Side-chain variants of a minibinder against a bS18 acetyltransferase

The target was [ribosomal protein bS18]-alanine N-acetyltransferase from Oceanospirillaceae.

Target sequence: MTDIRVGGIEDLDTVMEIEQAAHQYPWSEKIMTRYLRKPDSVWVLEVDGEHSAHAVISAVADEAELLMISVRPEMQGRGYGKALLARVSQWLQEKGIISFFLEVRESNESAIGLYESLGFNEVGRRPGYYPHPDGREDALIYSLELCD

Starting binder sequence: SKEEYEKKFSEFLDLLDEDDKNMLKKFKKKYEEIAKWLKENGMDEYLGYLKQTYKALIDLYLDENQ

Every structure and binding outcome here came from prediction, and none was measured.

The first mutant, D59E, was predicted to be harmful. In the starting design, D59 on the binder's third helix hydrogen-bonded to target Y35 and S58 and lay against the Y35 ring. With glutamate, the binder could not be placed reliably, so there were no new contacts to compare. The charge was unchanged, which suggested that the extra length was the problem. The starting design remained the incumbent.

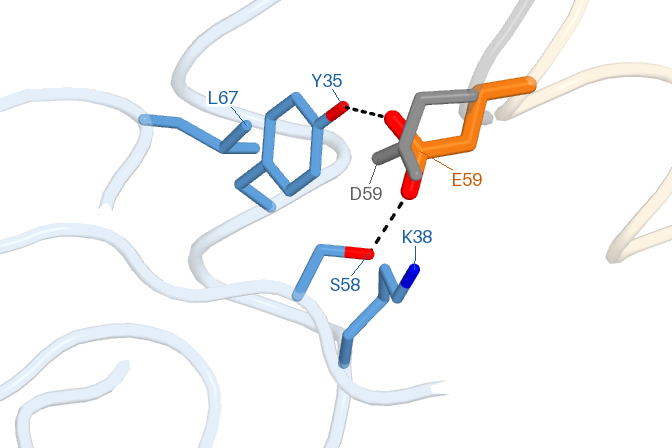
D59E with target Y35, K38, S58 and L67, showing the old side chain in gray, the new one in orange and the target's residues in blue. Here and below, any dashes link polar atoms that lie close in one sampled model; the text counts only contacts that most of the models share.

A56V was predicted to be helpful and became the incumbent. Alanine at this third-helix position had reached only target I31, whereas valine also met W27 and Y35. Its branched, nonpolar side chain probably filled space that alanine left open in this hydrophobic patch. Elsewhere, binder L13 lost its contact with target S28.

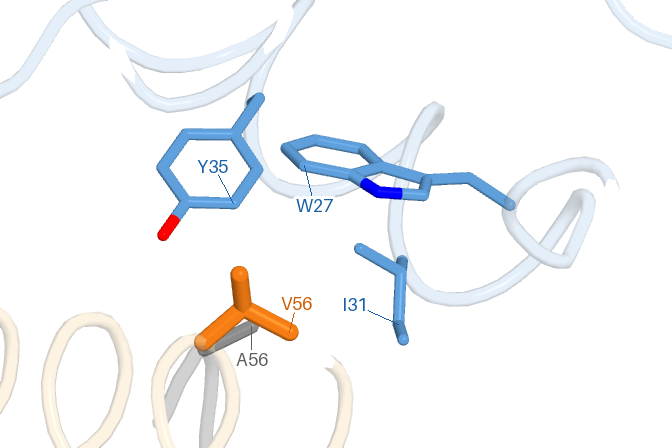
A56V among target W27, I31 and Y35.

The prediction for G48M was harmless, with no clear gain over the incumbent. Glycine, earlier in the same helix, had only grazed target Y130, while methionine lay against both Y130 and R105. The added contact may have been too small to repay the cost of ordering a flexible side chain. Glycine stayed.

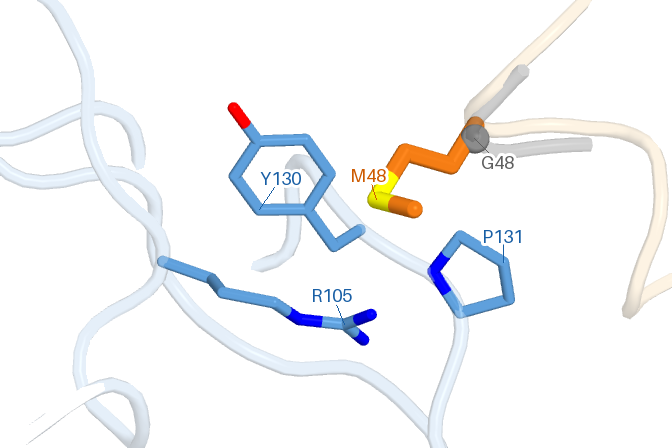
G48M beside target R105, Y130 and P131.

L13E, in the binder's first helix, came out as helpful in the prediction. Glutamate kept leucine's contact with target I31 and added a hydrogen bond to target S28, whose hydroxyl plausibly suited a polar partner. Other contacts shifted too: binder Y5 and Y46 gained packing and a hydrogen bond, respectively, with target Y25, and binder L60 settled against target I31. Binder L16 left target K30, and binder Y49 lost its hydrogen bond to the target P26 backbone. The benefit may therefore have been partly indirect. The incumbent now carried A56V+L13E.

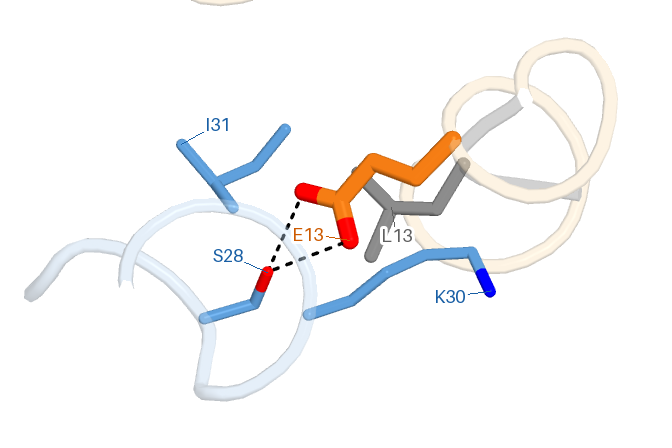
L13E next to target S28, K30 and I31.

D59S was predicted to be very harmful and was dropped. The incumbent's aspartate hydrogen-bonded to target Y35 and S58 and formed a salt bridge with target K38. Serine, shorter and uncharged, scarcely reached Y35 and S58, and a new contact between binder L57 and target I31 did not compensate. Together with D59E, this suggested that the site needed a carboxylate at aspartate's particular reach.

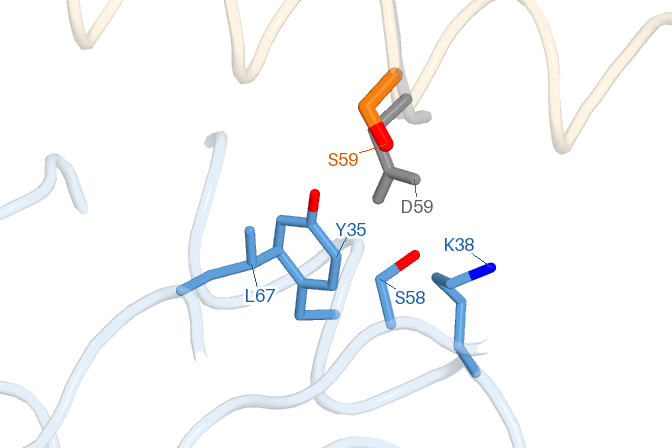
D59S with target Y35, K38, S58 and L67.

For E64Y, near the end of the third helix, the predicted effect was harmful. Glutamate had rested against target R34 and formed a salt bridge with it. An aromatic ring can stack on arginine, but this tyrosine found no lasting contact with the target. Loss of the charge pair was the likely cost, and E64 was kept.

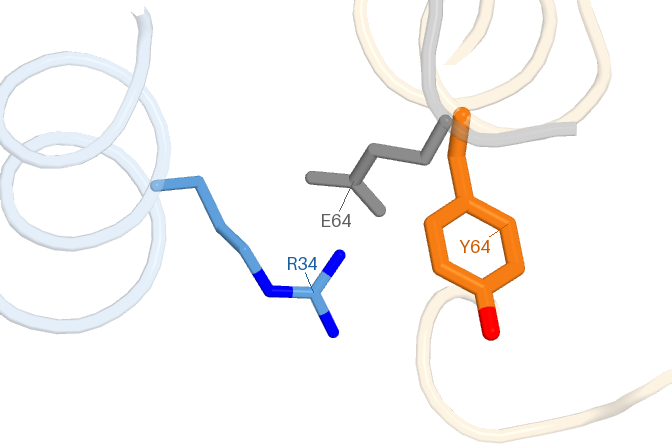
E64Y near target R34.

Q52W was predicted to be harmful. Glutamine, midway along the third helix, had hydrogen-bonded to the backbone of target L67. Tryptophan replaced that bond with packing against the target's strand residues L67 and E103. Binder Y46 also lost its hydrogen bond to target Y25, and binder L57 took over from L60 against target I31. The bulky ring seemed to have traded away a specific polar contact while disturbing the wider fit. The incumbent stood.

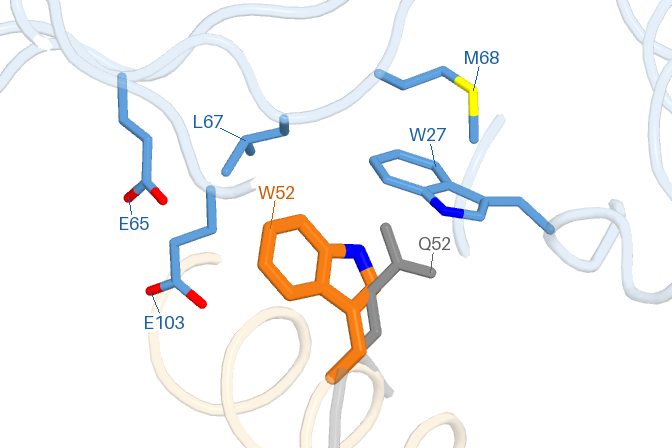
Q52W amid target W27, E65, L67, M68 and E103.

The computed outcome of L60N was strongly harmful. Leucine on the third helix had nestled against target I31, R34 and Y35, and the asparagine mutant yielded no trustworthy bound arrangement. A small polar amide was presumably a poor substitute for leucine in covering this largely nonpolar face of the target helix. L60 was retained.

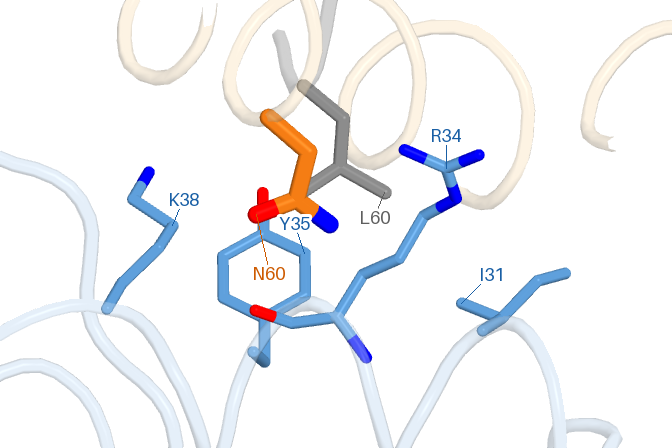
L60N facing target I31, R34, Y35 and K38.

D44N was predicted to be harmless but offered no advantage, so it was not carried forward. Aspartate and asparagine alike only brushed target P131 from the early part of the third helix. With so little contact, removing the charge apparently mattered little.

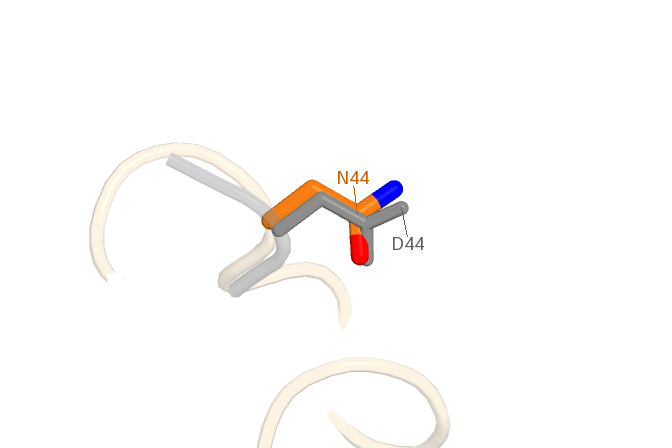
D44N, with no target residue close enough to be drawn.

Y5E, in the first helix, was predicted to be severely harmful and was set aside. The incumbent's tyrosine leaned on target Y25, while the glutamate mutant had no dependable placement on the target. Exchanging the ring for a charge could have disrupted that aromatic contact or the binder's own packing, and the contacts could not distinguish the two.

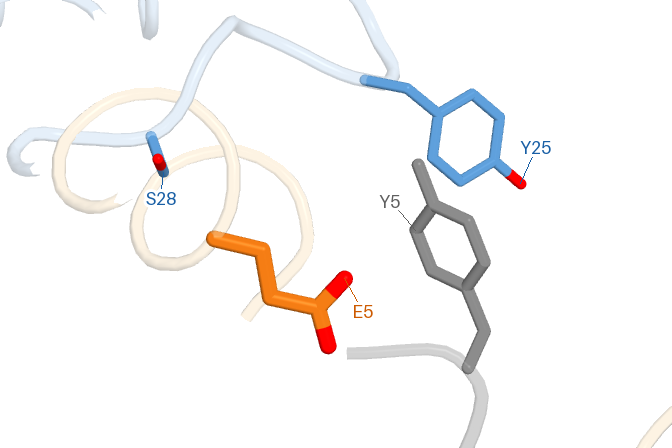
Y5E laid onto the earlier design's pose, with target Y25 and S28.

K51M registered as harmless in the prediction, about level with the incumbent. Lysine on the third helix had lain against target Y129 and hydrogen-bonded to its backbone, but it also sat near the like charge of target R136. Methionine kept the packing and shed both the bond and the repulsion, changes that may have cancelled. Binder L47 also lost contact with target P131. Lysine stayed.

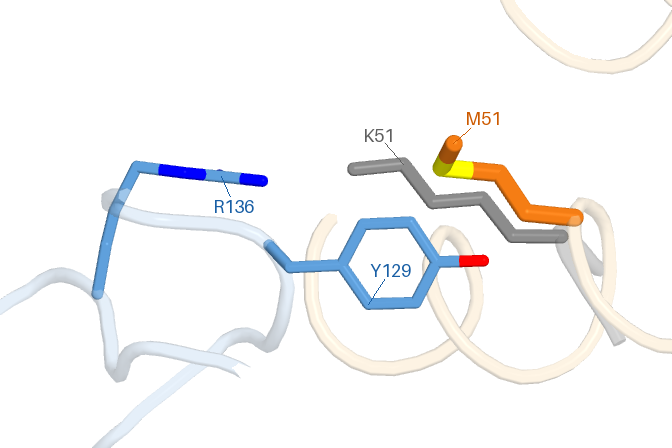
K51M beside target Y129 and R136.

F9R was predicted to be helpful. Phenylalanine on the first helix had made no persistent target contact, whereas arginine hydrogen-bonded to the backbone of target P26. A long hydrogen-bond donor seemed well suited to reaching a carbonyl in this loop. Binder Y5 no longer rested on target Y25, which hinted that the harm from Y5E involved more than that contact. The incumbent became A56V+L13E+F9R.

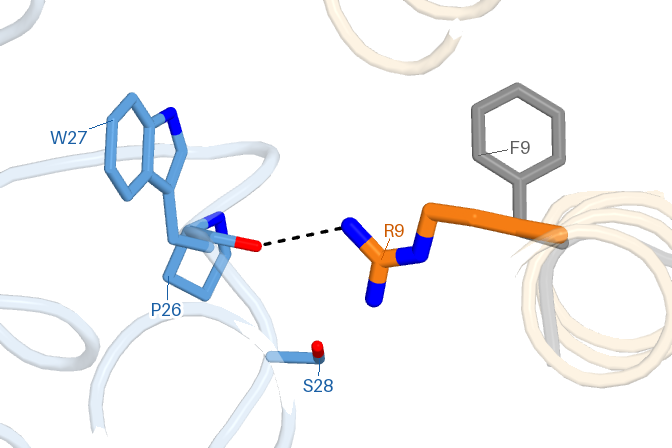
F9R alongside target P26, W27 and S28.

Against this new incumbent, K51R was predicted to be harmless, with little change either way. Arginine preserved lysine's packing against target Y129 and added a hydrogen bond to that residue. Lysine, methionine and arginine had all fared similarly, suggesting that a long side chain against Y129 sufficed whatever its tip. The mutation was not adopted.

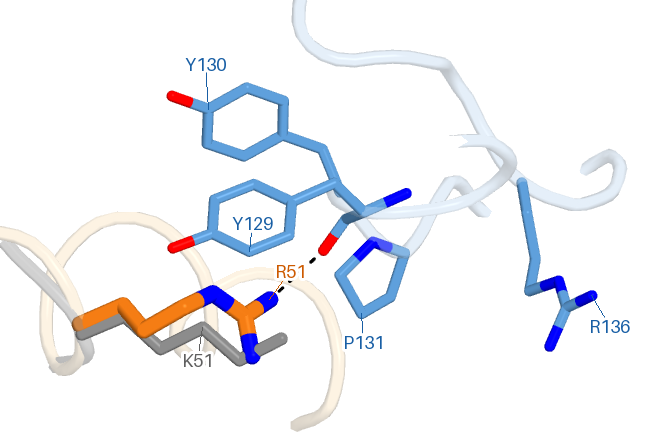
K51R with target Y129, Y130, P131 and R136.

L60Y drew a prediction of very harmful. Tyrosine still met target R34 and Y35 and extended to K38, but it gave up leucine's contact with target I31. The hydrogen bonds from binder L16 to target R34 and from binder Q52 to target L67 disappeared, and binder D59 came near the like charge of target E65. The larger ring probably shifted the binder out of register. With asparagine also disfavored, the site appeared to select for both size and hydrophobicity, and leucine remained.

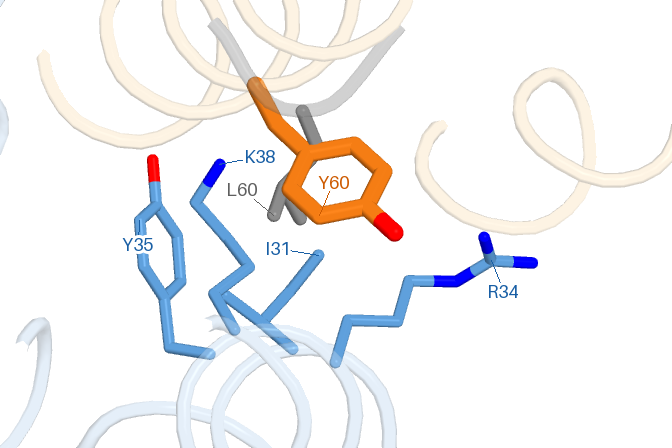
L60Y against target I31, R34, Y35 and K38.

D63E was predicted to be harmful and was not kept. Both acids, late in the third helix, lay against target K38, so the local contacts did not explain the difference. The only contact lost was farther off, the hydrogen bond between the binder's L16 backbone and target R34.

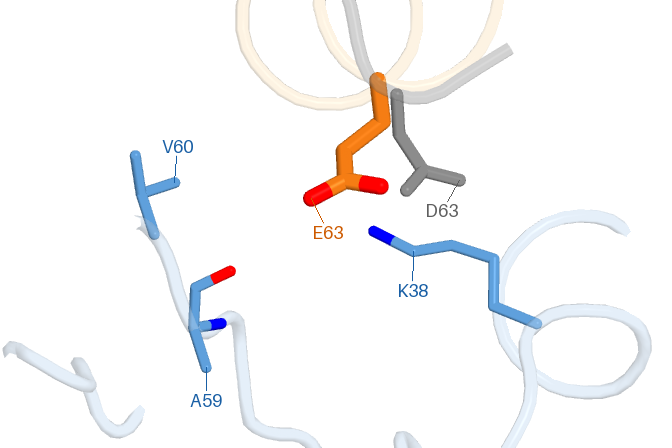
D63E near the target's K38, A59 and V60.

In the first helix, L16F had a harmful predicted effect. Leucine had touched target R34 while its backbone hydrogen-bonded to the same residue. Phenylalanine kept the packing but lost the bond. Since the backbone atoms were chemically unchanged, the ring may have altered how the arginine or the helix sat. The incumbent kept L16.

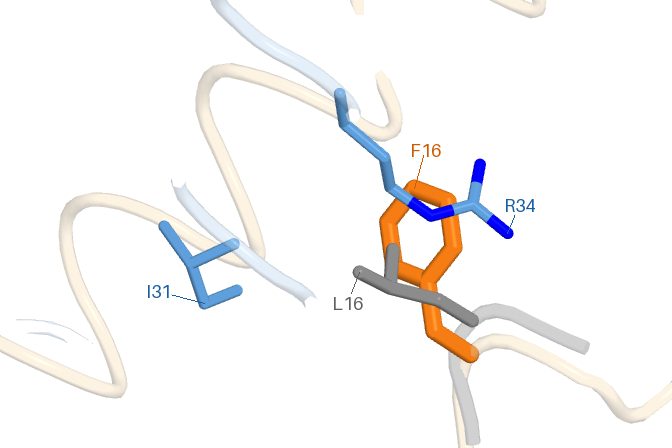
L16F beside target I31 and R34.

D14H was predicted to be harmless, neither gaining nor losing appreciably. Aspartate's salt bridge from the first helix to target K30 gave way to simple packing by histidine. Binder D17 also paired with K30, which may have made the bridge from position 14 dispensable. Aspartate was left in place.

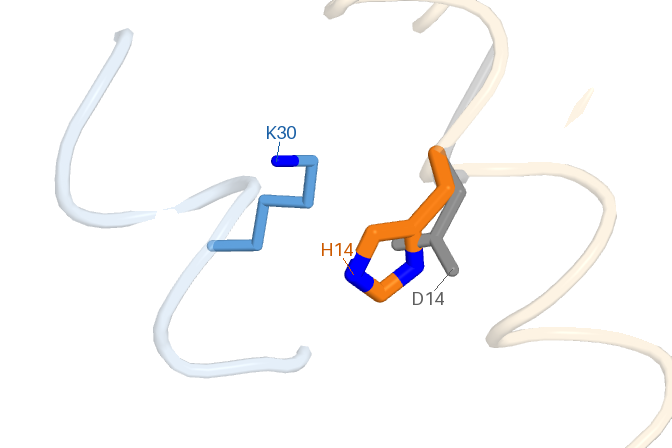
D14H next to target K30.

For L47D, the prediction was harmless but no better than the incumbent, which stood. Leucine on the third helix had no consistent target contact, while aspartate touched target P131 and formed a salt bridge with target R136. Binder D44 also paired with R136, and binder K55 gained packing against target E65, but the binder's L16 backbone lost its bond to target R34. The gains may have been offset by that loss, or by the cost of stripping water from the charges.

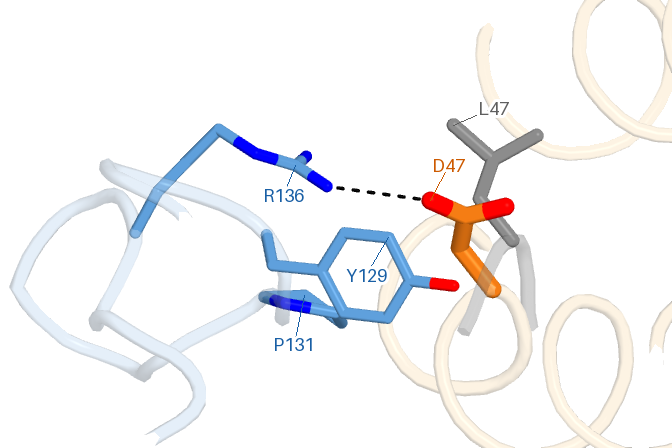
L47D with target Y129, P131 and R136.

The best design overall was A56V+L13E+F9R. It was predicted to bind far better than the starting design, and its interface was modelled with confidence.

Final binder sequence: SKEEYEKKRSEFEDLLDEDDKNMLKKFKKKYEEIAKWLKENGMDEYLGYLKQTYKVLIDLYLDENQ

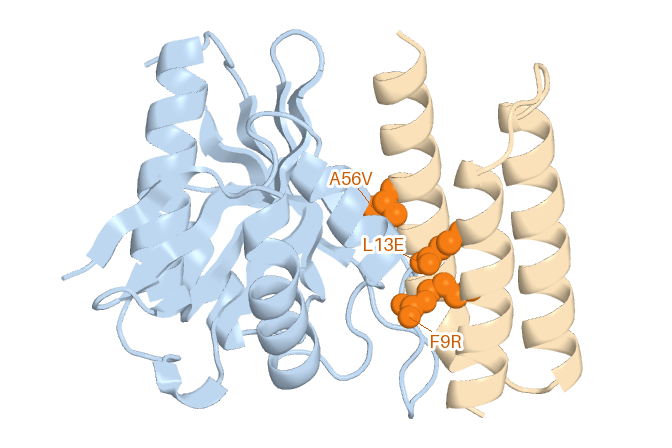
The whole final complex, with the target in pale blue, the binder in pale orange and the side chains changed by A56V+L13E+F9R as orange spheres.

Taken together, the predictions favored a binder whose third helix covered the target's W27, I31 and Y35 patch with moderately sized aliphatic side chains: valine at position 56 and leucine at 60. Around them, they favored closely fitted polar groups. These were aspartate at 59 for target Y35, S58 and K38, glutamine at 52 for the target L67 backbone, aspartate at 63 beside target K38, and glutamate at 64 for target R34. On the first helix, the preferred residues were arginine at 9 for the target P26 backbone, glutamate at 13 for target S28 and I31, and leucine at 16 against target R34. Tyrosine was strongly preferred over glutamate at 5, although its role was unresolved.

Other contacts in the final model were never tested by mutation. Binder K2, Y46 and Y49 gathered around target Y25, binder D17 paired with target K30 and R34, and binder K55 paired with target E65 and E103.

The predictions argued against large rings at binder positions 16, 52, 60 and 64, longer acids at 59 and 63, and small polar replacements at 59 and 60. They were indifferent to the mutations tried at 14, 44, 47, 48 and 51, even those that added contacts around the target's Y129 to R136 loop. What they favored most was a snug nonpolar fit on the target helix bearing I31 and Y35, flanked by polar side chains with the reach to meet their partners.